Client: The target is chemotaxis protein CheW from Halobacteriaceae: MAAVAAYQVLEFELGGKRYCVALEAVDEIVTNENEITEIPQAPAEVVGVTDLRGETTTIIDPRRALGLSTGAEAKYVVVFATDEEPIGWLIEDVSQVAAHEERALDESVATDAVNGVFKREETFSIWVDPTSIHDTALEAT

The starting nanobody is: QVQLQESGGGLVQPGGSLRLSCAASGTISSDYTMGWYRQAPGKERELVASIIGDGNPLYAESVEGRFTISRDNVKNTLYLQMNSLKPEDTAMYYCRDYRTRSWGQGTQVTVSS

A model of the two together, with the target as the first chain:
Amino acid sequence: MAAVAAYQVLEFELGGKRYCVALEAVDEIVTNENEITEIPQAPAEVVGVTDLRGETTTIIDPRRALGLSTGAEAKYVVVFATDEEPIGWLIEDVSQVAAHEERALDESVATDAVNGVFKREETFSIWVDPTSIHDTALEAT
Amino acid sequence: QVQLQESGGGLVQPGGSLRLSCAASGTISSDYTMGWYRQAPGKERELVASIIGDGNPLYAESVEGRFTISRDNVKNTLYLQMNSLKPEDTAMYYCRDYRTRSWGQGTQVTVSS
């Protein structure tokens, strides 16, 4: 029995636009209330590190990686599971979990950091590749 | 670690309501992400609702406005209030603790006339 081909994604807001990442990449979502310790000479995307229940988590601002304004308050941290230490993203707001069919994906607009865009009648969700963003940030360090 | 037990499933008519419960034993954190998933026959398991860090709910688009997730940290119990149930809500429902990646055994919800 073949599974239905669908992309389940976490949708969130950055710069007044809807973005998403594959839900399976997300470990947890916490409020942005922990103190972030800045790291000297870190790449621009890296805000610093924080302690999440005893685990050192690198905090990235994806708005910096995507060329967006960083003036709006980031209410949440989306934590990604990795093979090493966790990485968290500063997110302005979390919207929902959506399922998109493969035919809704427009890959013609892909970039290194963007897998494509999910289109439905009147909405867009920009599908970001967290691995691409994380690799760029870690390579620069 | 955390052991999870779901209950409250059953057979219900379209438009009806059910309340699922997930009793947790062991050590859990009140600010830890927990959630409900469901799996219909022939489909992949999908997130239905979760409670994120500070207790704010996150819902799948398909259940927004109909389902309500809540947690009672004194009783270590996660709830899912399901209203306005539709046949497409028919599935096995699972509770999950994201940090330990623990799953419950599941409780069946069947919405049928």

Consultant: The structures and binding effects here are a model's presumably reasonable predictions, not measurements.

Client: Numbering each chain sequentially, what does D54Y do in the binder's CDR2?

Consultant: Asp54 rests against target Thr31, near the like-charged Glu33. The mutant ranks far worse, so the starting design remains the incumbent. The model cannot place it reliably, leaving no contacts to explain why.

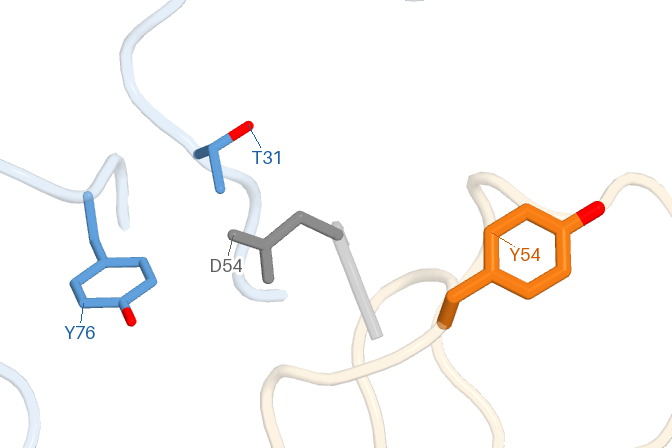
D54Y laid onto the earlier pose, with the old side chain gray, the new one orange, and target Thr31 and Tyr76 blue. Here and below, any dashes link polar atoms that lie close in one sampled model; the discussion ignores those that don't recur across predictions.

Client: What about G53D with N56K, in the same loop?

Consultant: Gly53 shares a backbone hydrogen bond with target Ile29, and Asn56 hydrogen-bonds to target Tyr76. The pair is expected to help, and both substitutions carry forward. Asp53 touches target Val30 and hydrogen-bonds to Thr31's backbone and side chain. Lys56 lies against target Tyr76 and Val94 and forms a salt bridge with Asp93, while binder Asp54 takes over the bond to Tyr76. These polar contacts probably contribute, but neither substitution can be credited alone.

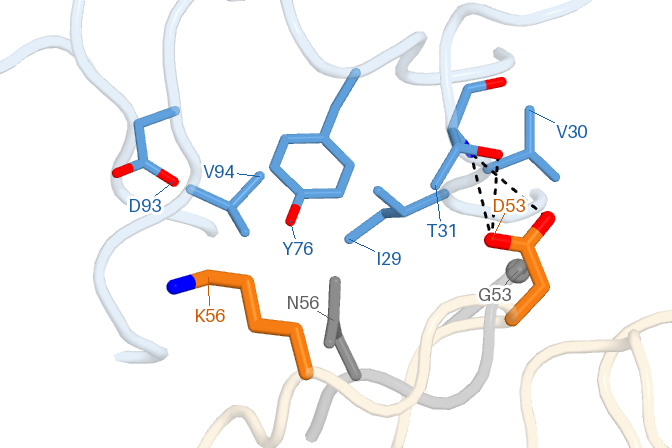
G53D and N56K with target Ile29, Val30, Thr31, Tyr76, Asp93 and Val94.

Client: And D53W?

Consultant: This replaces the aspartate contacting target Val30 and Thr31. By the model, the mutant is much less likely to bind, and it is dropped. No dependable pose emerges; tryptophan presumably cannot reproduce the carboxylate's hydrogen bonds and may be too bulky.

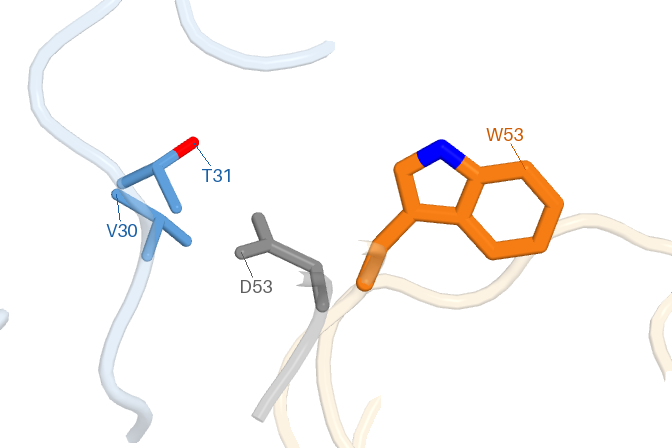
D53W beside target Val30 and Thr31.

Client: How does Y98F fare in CDR3?

Consultant: Tyr98 leans on target Glu28. The mutant ranks worse, so tyrosine stays. Phe98 only grazes target Asp27, and binder Arg99 now sits near target Arg53. Lost packing and charge repulsion may both matter.

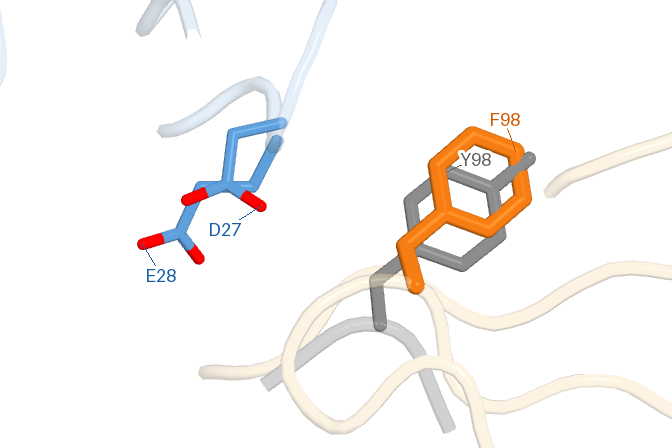
Y98F beside target Asp27 and Glu28.

Client: What does I52L do in CDR2?

Consultant: Ile52 touches target Ile29, Val30 and Tyr76. The mutant is a better predicted binder and becomes the incumbent. Leu52 keeps only Ile29 and Tyr76, so the contacts don't explain the gain; perhaps its branching fits more comfortably.

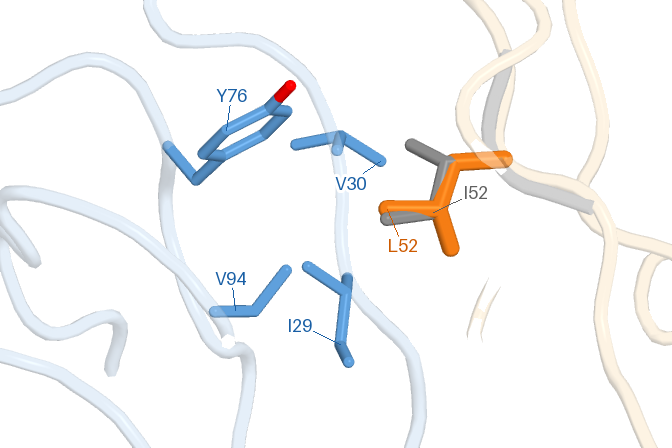
I52L with target Ile29, Val30, Tyr76 and Val94.

Client: Suppose D53Y comes with D54S?

Consultant: Asp53 hydrogen-bonds to target Thr31, and Asp54 to target Tyr76. Replacing both is expected to hurt greatly, so the aspartates remain. The mutant has no convincing placement, plausibly because those bonds help position the loop.

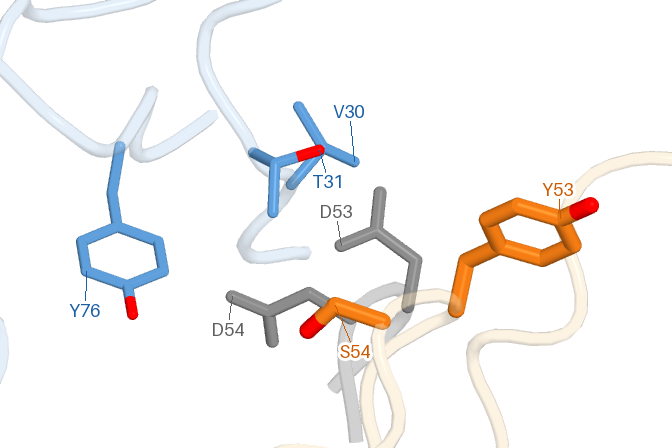
D53Y and D54S near target Val30, Thr31 and Tyr76.

Client: What about Y98F on the present incumbent?

Consultant: Here Tyr98 only brushes target Asp27. The mutant ranks about the same and is not adopted. Phe98 makes the same faint contact, suggesting that the hydroxyl adds little in this background.

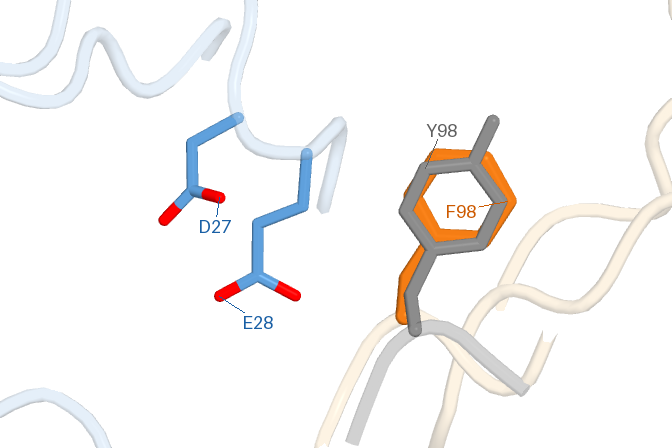
Y98F with target Asp27 and Glu28.

Client: And R101K, also in CDR3?

Consultant: Arg101 forms a salt bridge with target Asp27. The modelled interaction gets stronger, and Lys101 joins the incumbent. Lysine makes the same bridge, so the contacts leave the improvement unexplained.

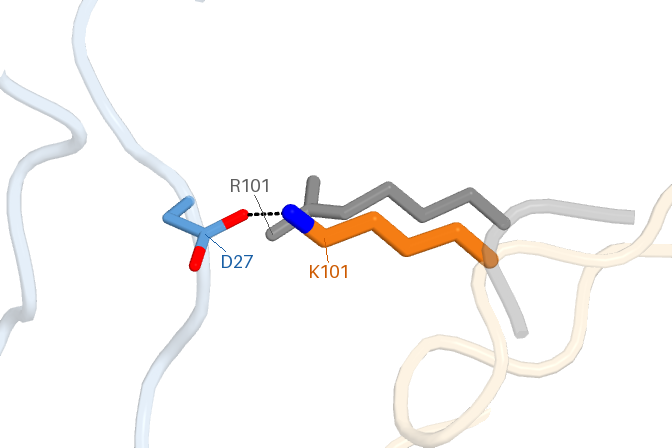
R101K beside target Asp27.

Client: How do L52A and D53Y do together?

Consultant: Leu52 sits against target Ile29 and Tyr76, while Asp53 engages target Val30 and Thr31. This is a far poorer predicted binder and is set aside. Ala52 scarcely reaches Ile29, and Tyr53 retains only Val30. Binder Thr33 loses its hydrogen bond to target Ile29, and binder Asp54 switches its bond from target Tyr76 to Thr31. The disruption seems to spread beyond the substituted residues.

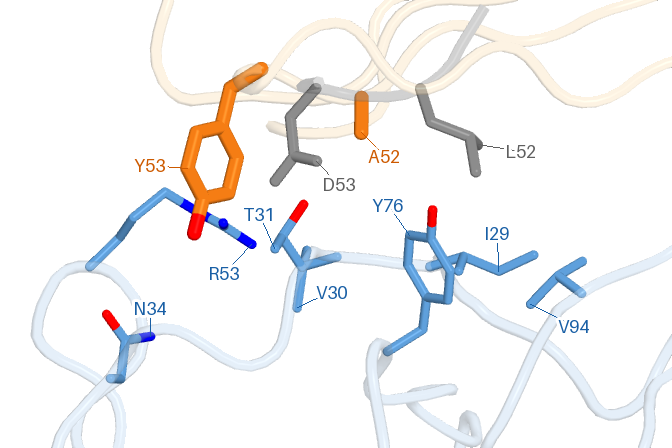
L52A and D53Y amid target residues including Ile29, Val30, Thr31 and Tyr76.

Client: What about L52V with K56Y?

Consultant: Leu52 contacts target Ile29 and Tyr76; Lys56 contacts target Tyr76, Val94 and Asp93. The mutant ranks far worse, leaving the incumbent unchanged. Its pose is too uncertain to read, though valine's shorter reach and tyrosine's lack of positive charge are both plausible causes.

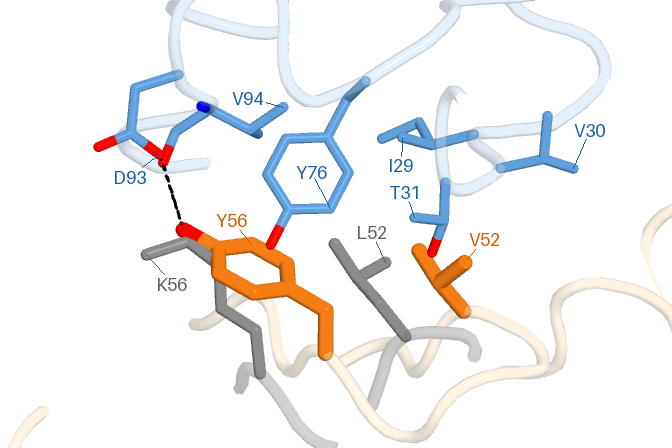
L52V and K56Y with target residues including Ile29, Tyr76, Asp93 and Val94.

Client: And K56Y with L58T?

Consultant: Lys56 pairs with target Asp93, and Leu58, also in CDR2, nestles against target Leu10, Val94, Gln96 and Val97. The model finds binding much less likely, and neither substitution is kept. There is no trustworthy pose; giving up both a salt bridge and hydrophobic packing may be responsible.

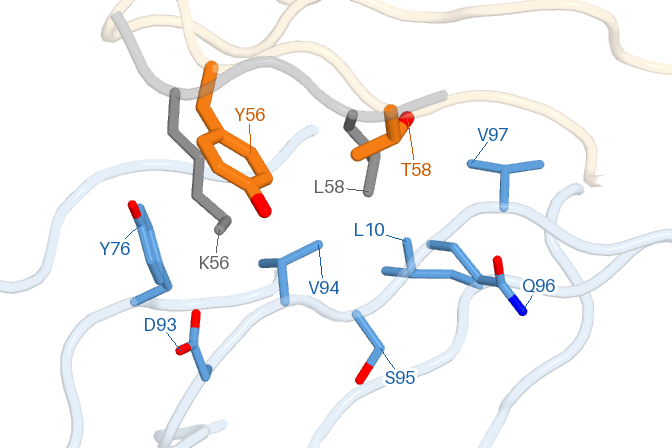
K56Y and L58T near target Leu10, Tyr76 and Asp93 through Val97.

Client: What does L58F do alone?

Consultant: Leu58 covers that same patch, from target Leu10 to the Val94–Val97 stretch. The modelled interaction gets much weaker, so leucine stays. Phe58 keeps those partners and adds target Ile29, so lost contacts are not the explanation. The rigid ring may crowd the site.

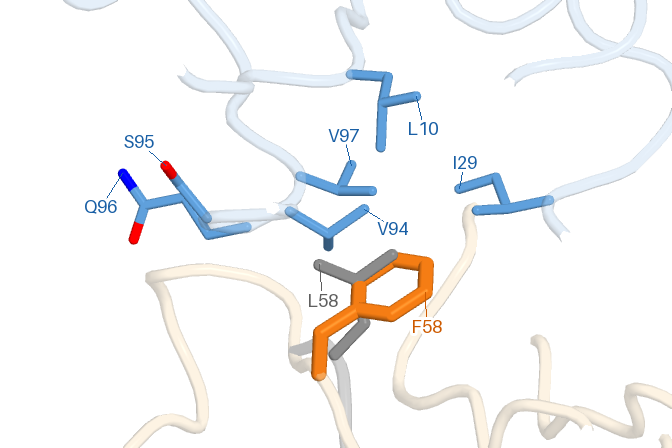
L58F with target Leu10, Ile29 and Val94 through Val97.

Client: How about K56V?

Consultant: Lys56 runs along target Tyr76 and Val94 and bridges to Asp93. The substitution is expected to hurt and is discarded. Val56 merely skims Tyr76, suggesting that lysine's length and charge both serve this site.

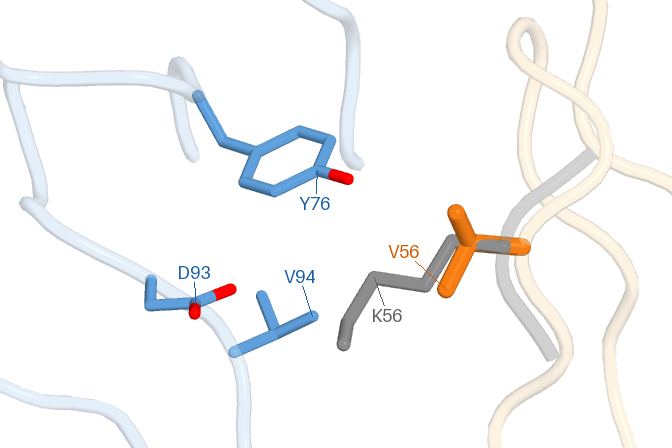
K56V beside target Tyr76, Asp93 and Val94.

Client: And L52S?

Consultant: Leu52 presses on target Ile29 and Tyr76. The mutant ranks far worse, and leucine is retained. Ser52 hardly meets Ile29, while binder Asp53 and Asp54 lose their packing against target Thr31 and Tyr76, respectively. A small polar residue probably underfills this spot and supports its neighbours poorly.

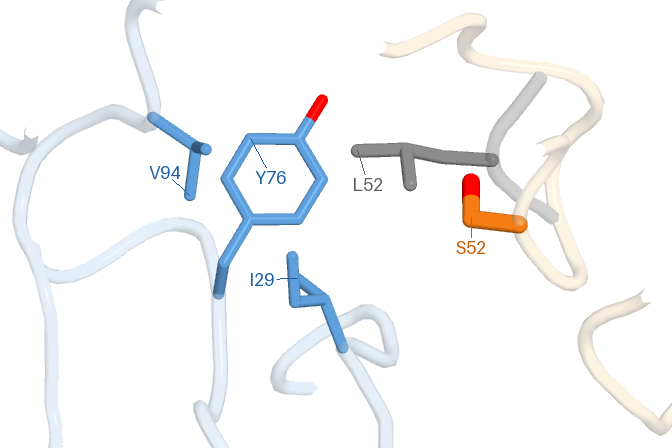
L52S with target Ile29, Tyr76 and Val94.

Client: What happens with T33V in CDR1, plus D53M?

Consultant: Thr33 hydrogen-bonds to the backbone of target Ile29, and Asp53 to target Thr31. The result is a much poorer predicted binder, so the incumbent stands. Val33 just grazes Ile29, Met53 touches only target Val30, and binder Lys56 loses target Val94. These nonpolar replacements give up the hydrogen bonds, a likely cost that cannot be apportioned between them.

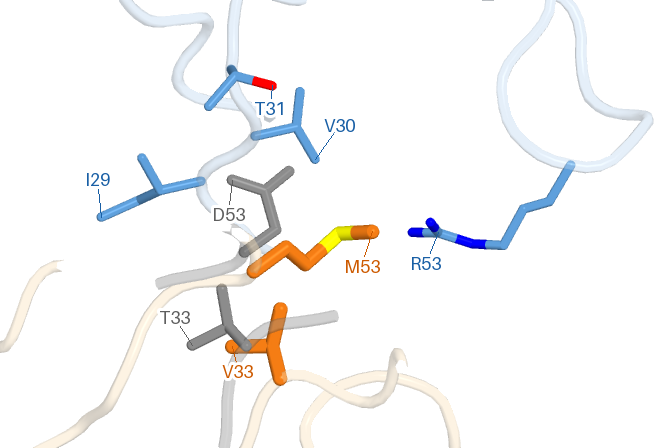
T33V and D53M near target Ile29, Val30, Thr31 and Arg53.

Client: What about Y32E with D54M?

Consultant: Tyr32, in CDR1, lies against target Arg53; Asp54 touches target Thr31 and hydrogen-bonds to Tyr76. The pair is expected to hurt badly and is not kept. Glu32 makes no lasting target contact despite its complementary charge, and Met54 retains only Thr31. Either loss could be responsible.

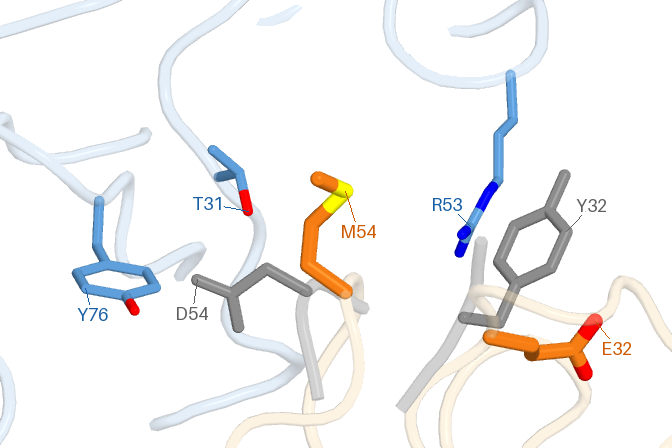
Y32E and D54M with target Thr31, Arg53 and Tyr76.

Client: And Y32D with P57E?

Consultant: Tyr32 rests on target Arg53, whereas Pro57 in CDR2 has no consistent target contact. This mutant ranks far worse and is dropped. Neither new residue steadily engages the target, binder Arg99 now touches target Arg53, and binder Leu58 loses target Leu10. Removing the aromatic ring may matter, as may removing a proline that stiffens the loop.

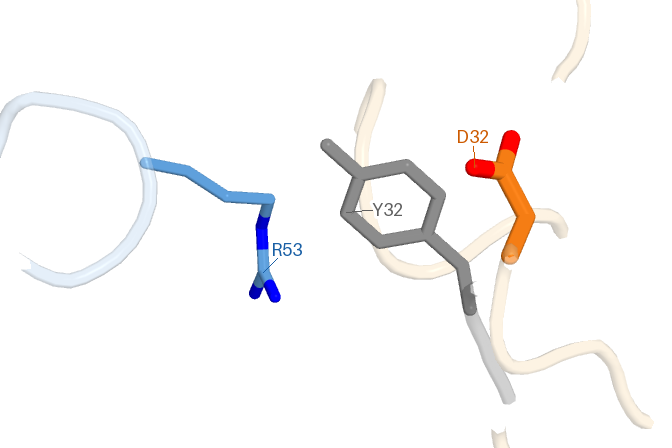
Y32D beside target Arg53.

Client: Which design comes out best overall?

Consultant: The one carrying I52L, G53D, N56K and R101K, which ranks far better than the start and has a confidently predicted interface: QVQLQESGGGLVQPGGSLRLSCAASGTISSDYTMGWYRQAPGKERELVASILDDGKPLYAESVEGRFTISRDNVKNTLYLQMNSLKPEDTAMYYCRDYRTKSWGQGTQVTVSS

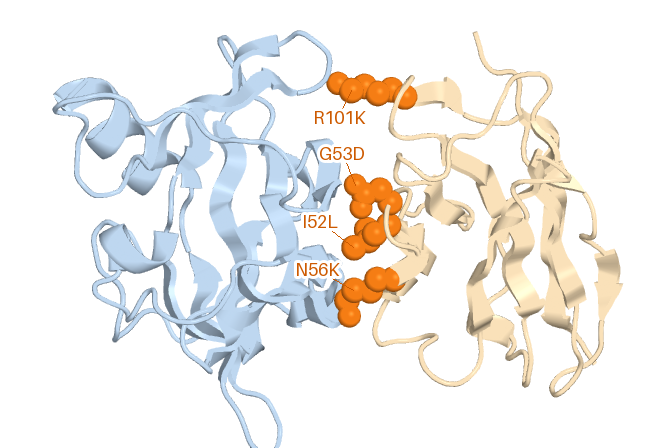
The whole final complex, with the target pale blue, the binder pale orange and side chains that differ from the start as orange spheres.

Client: What does this target want from a binder?

Consultant: The predictions favor a CDR2 that combines fitted hydrophobic side chains with specific polar contacts along the target's strands. That means leucine at 52 against target Ile29 and Tyr76, and leucine at 58 against target Leu10 and Val97. Aspartates at 53 and 54 hydrogen-bond to target Thr31 and Tyr76, and a long, positive lysine at 56 reaches target Asp93.

In CDR3, lysine is favored over arginine at 101, opposite target Asp27. In CDR1, aromatic Tyr32 and hydrogen-bonding Thr33 look worth keeping, though neither is changed alone. Binder Leu47, Tyr59 and Glu61 add backbone hydrogen bonds to target Gln8 or Val97, and Glu61 bridges to target Arg120, but their preferences are untested.

The predictions argue against shrinking binder position 52, putting bulky residues at 53, or placing tyrosine at 54, valine at 56 or phenylalanine at 58. Suitable shape and chemistry appear to matter more than simply touching more of the target.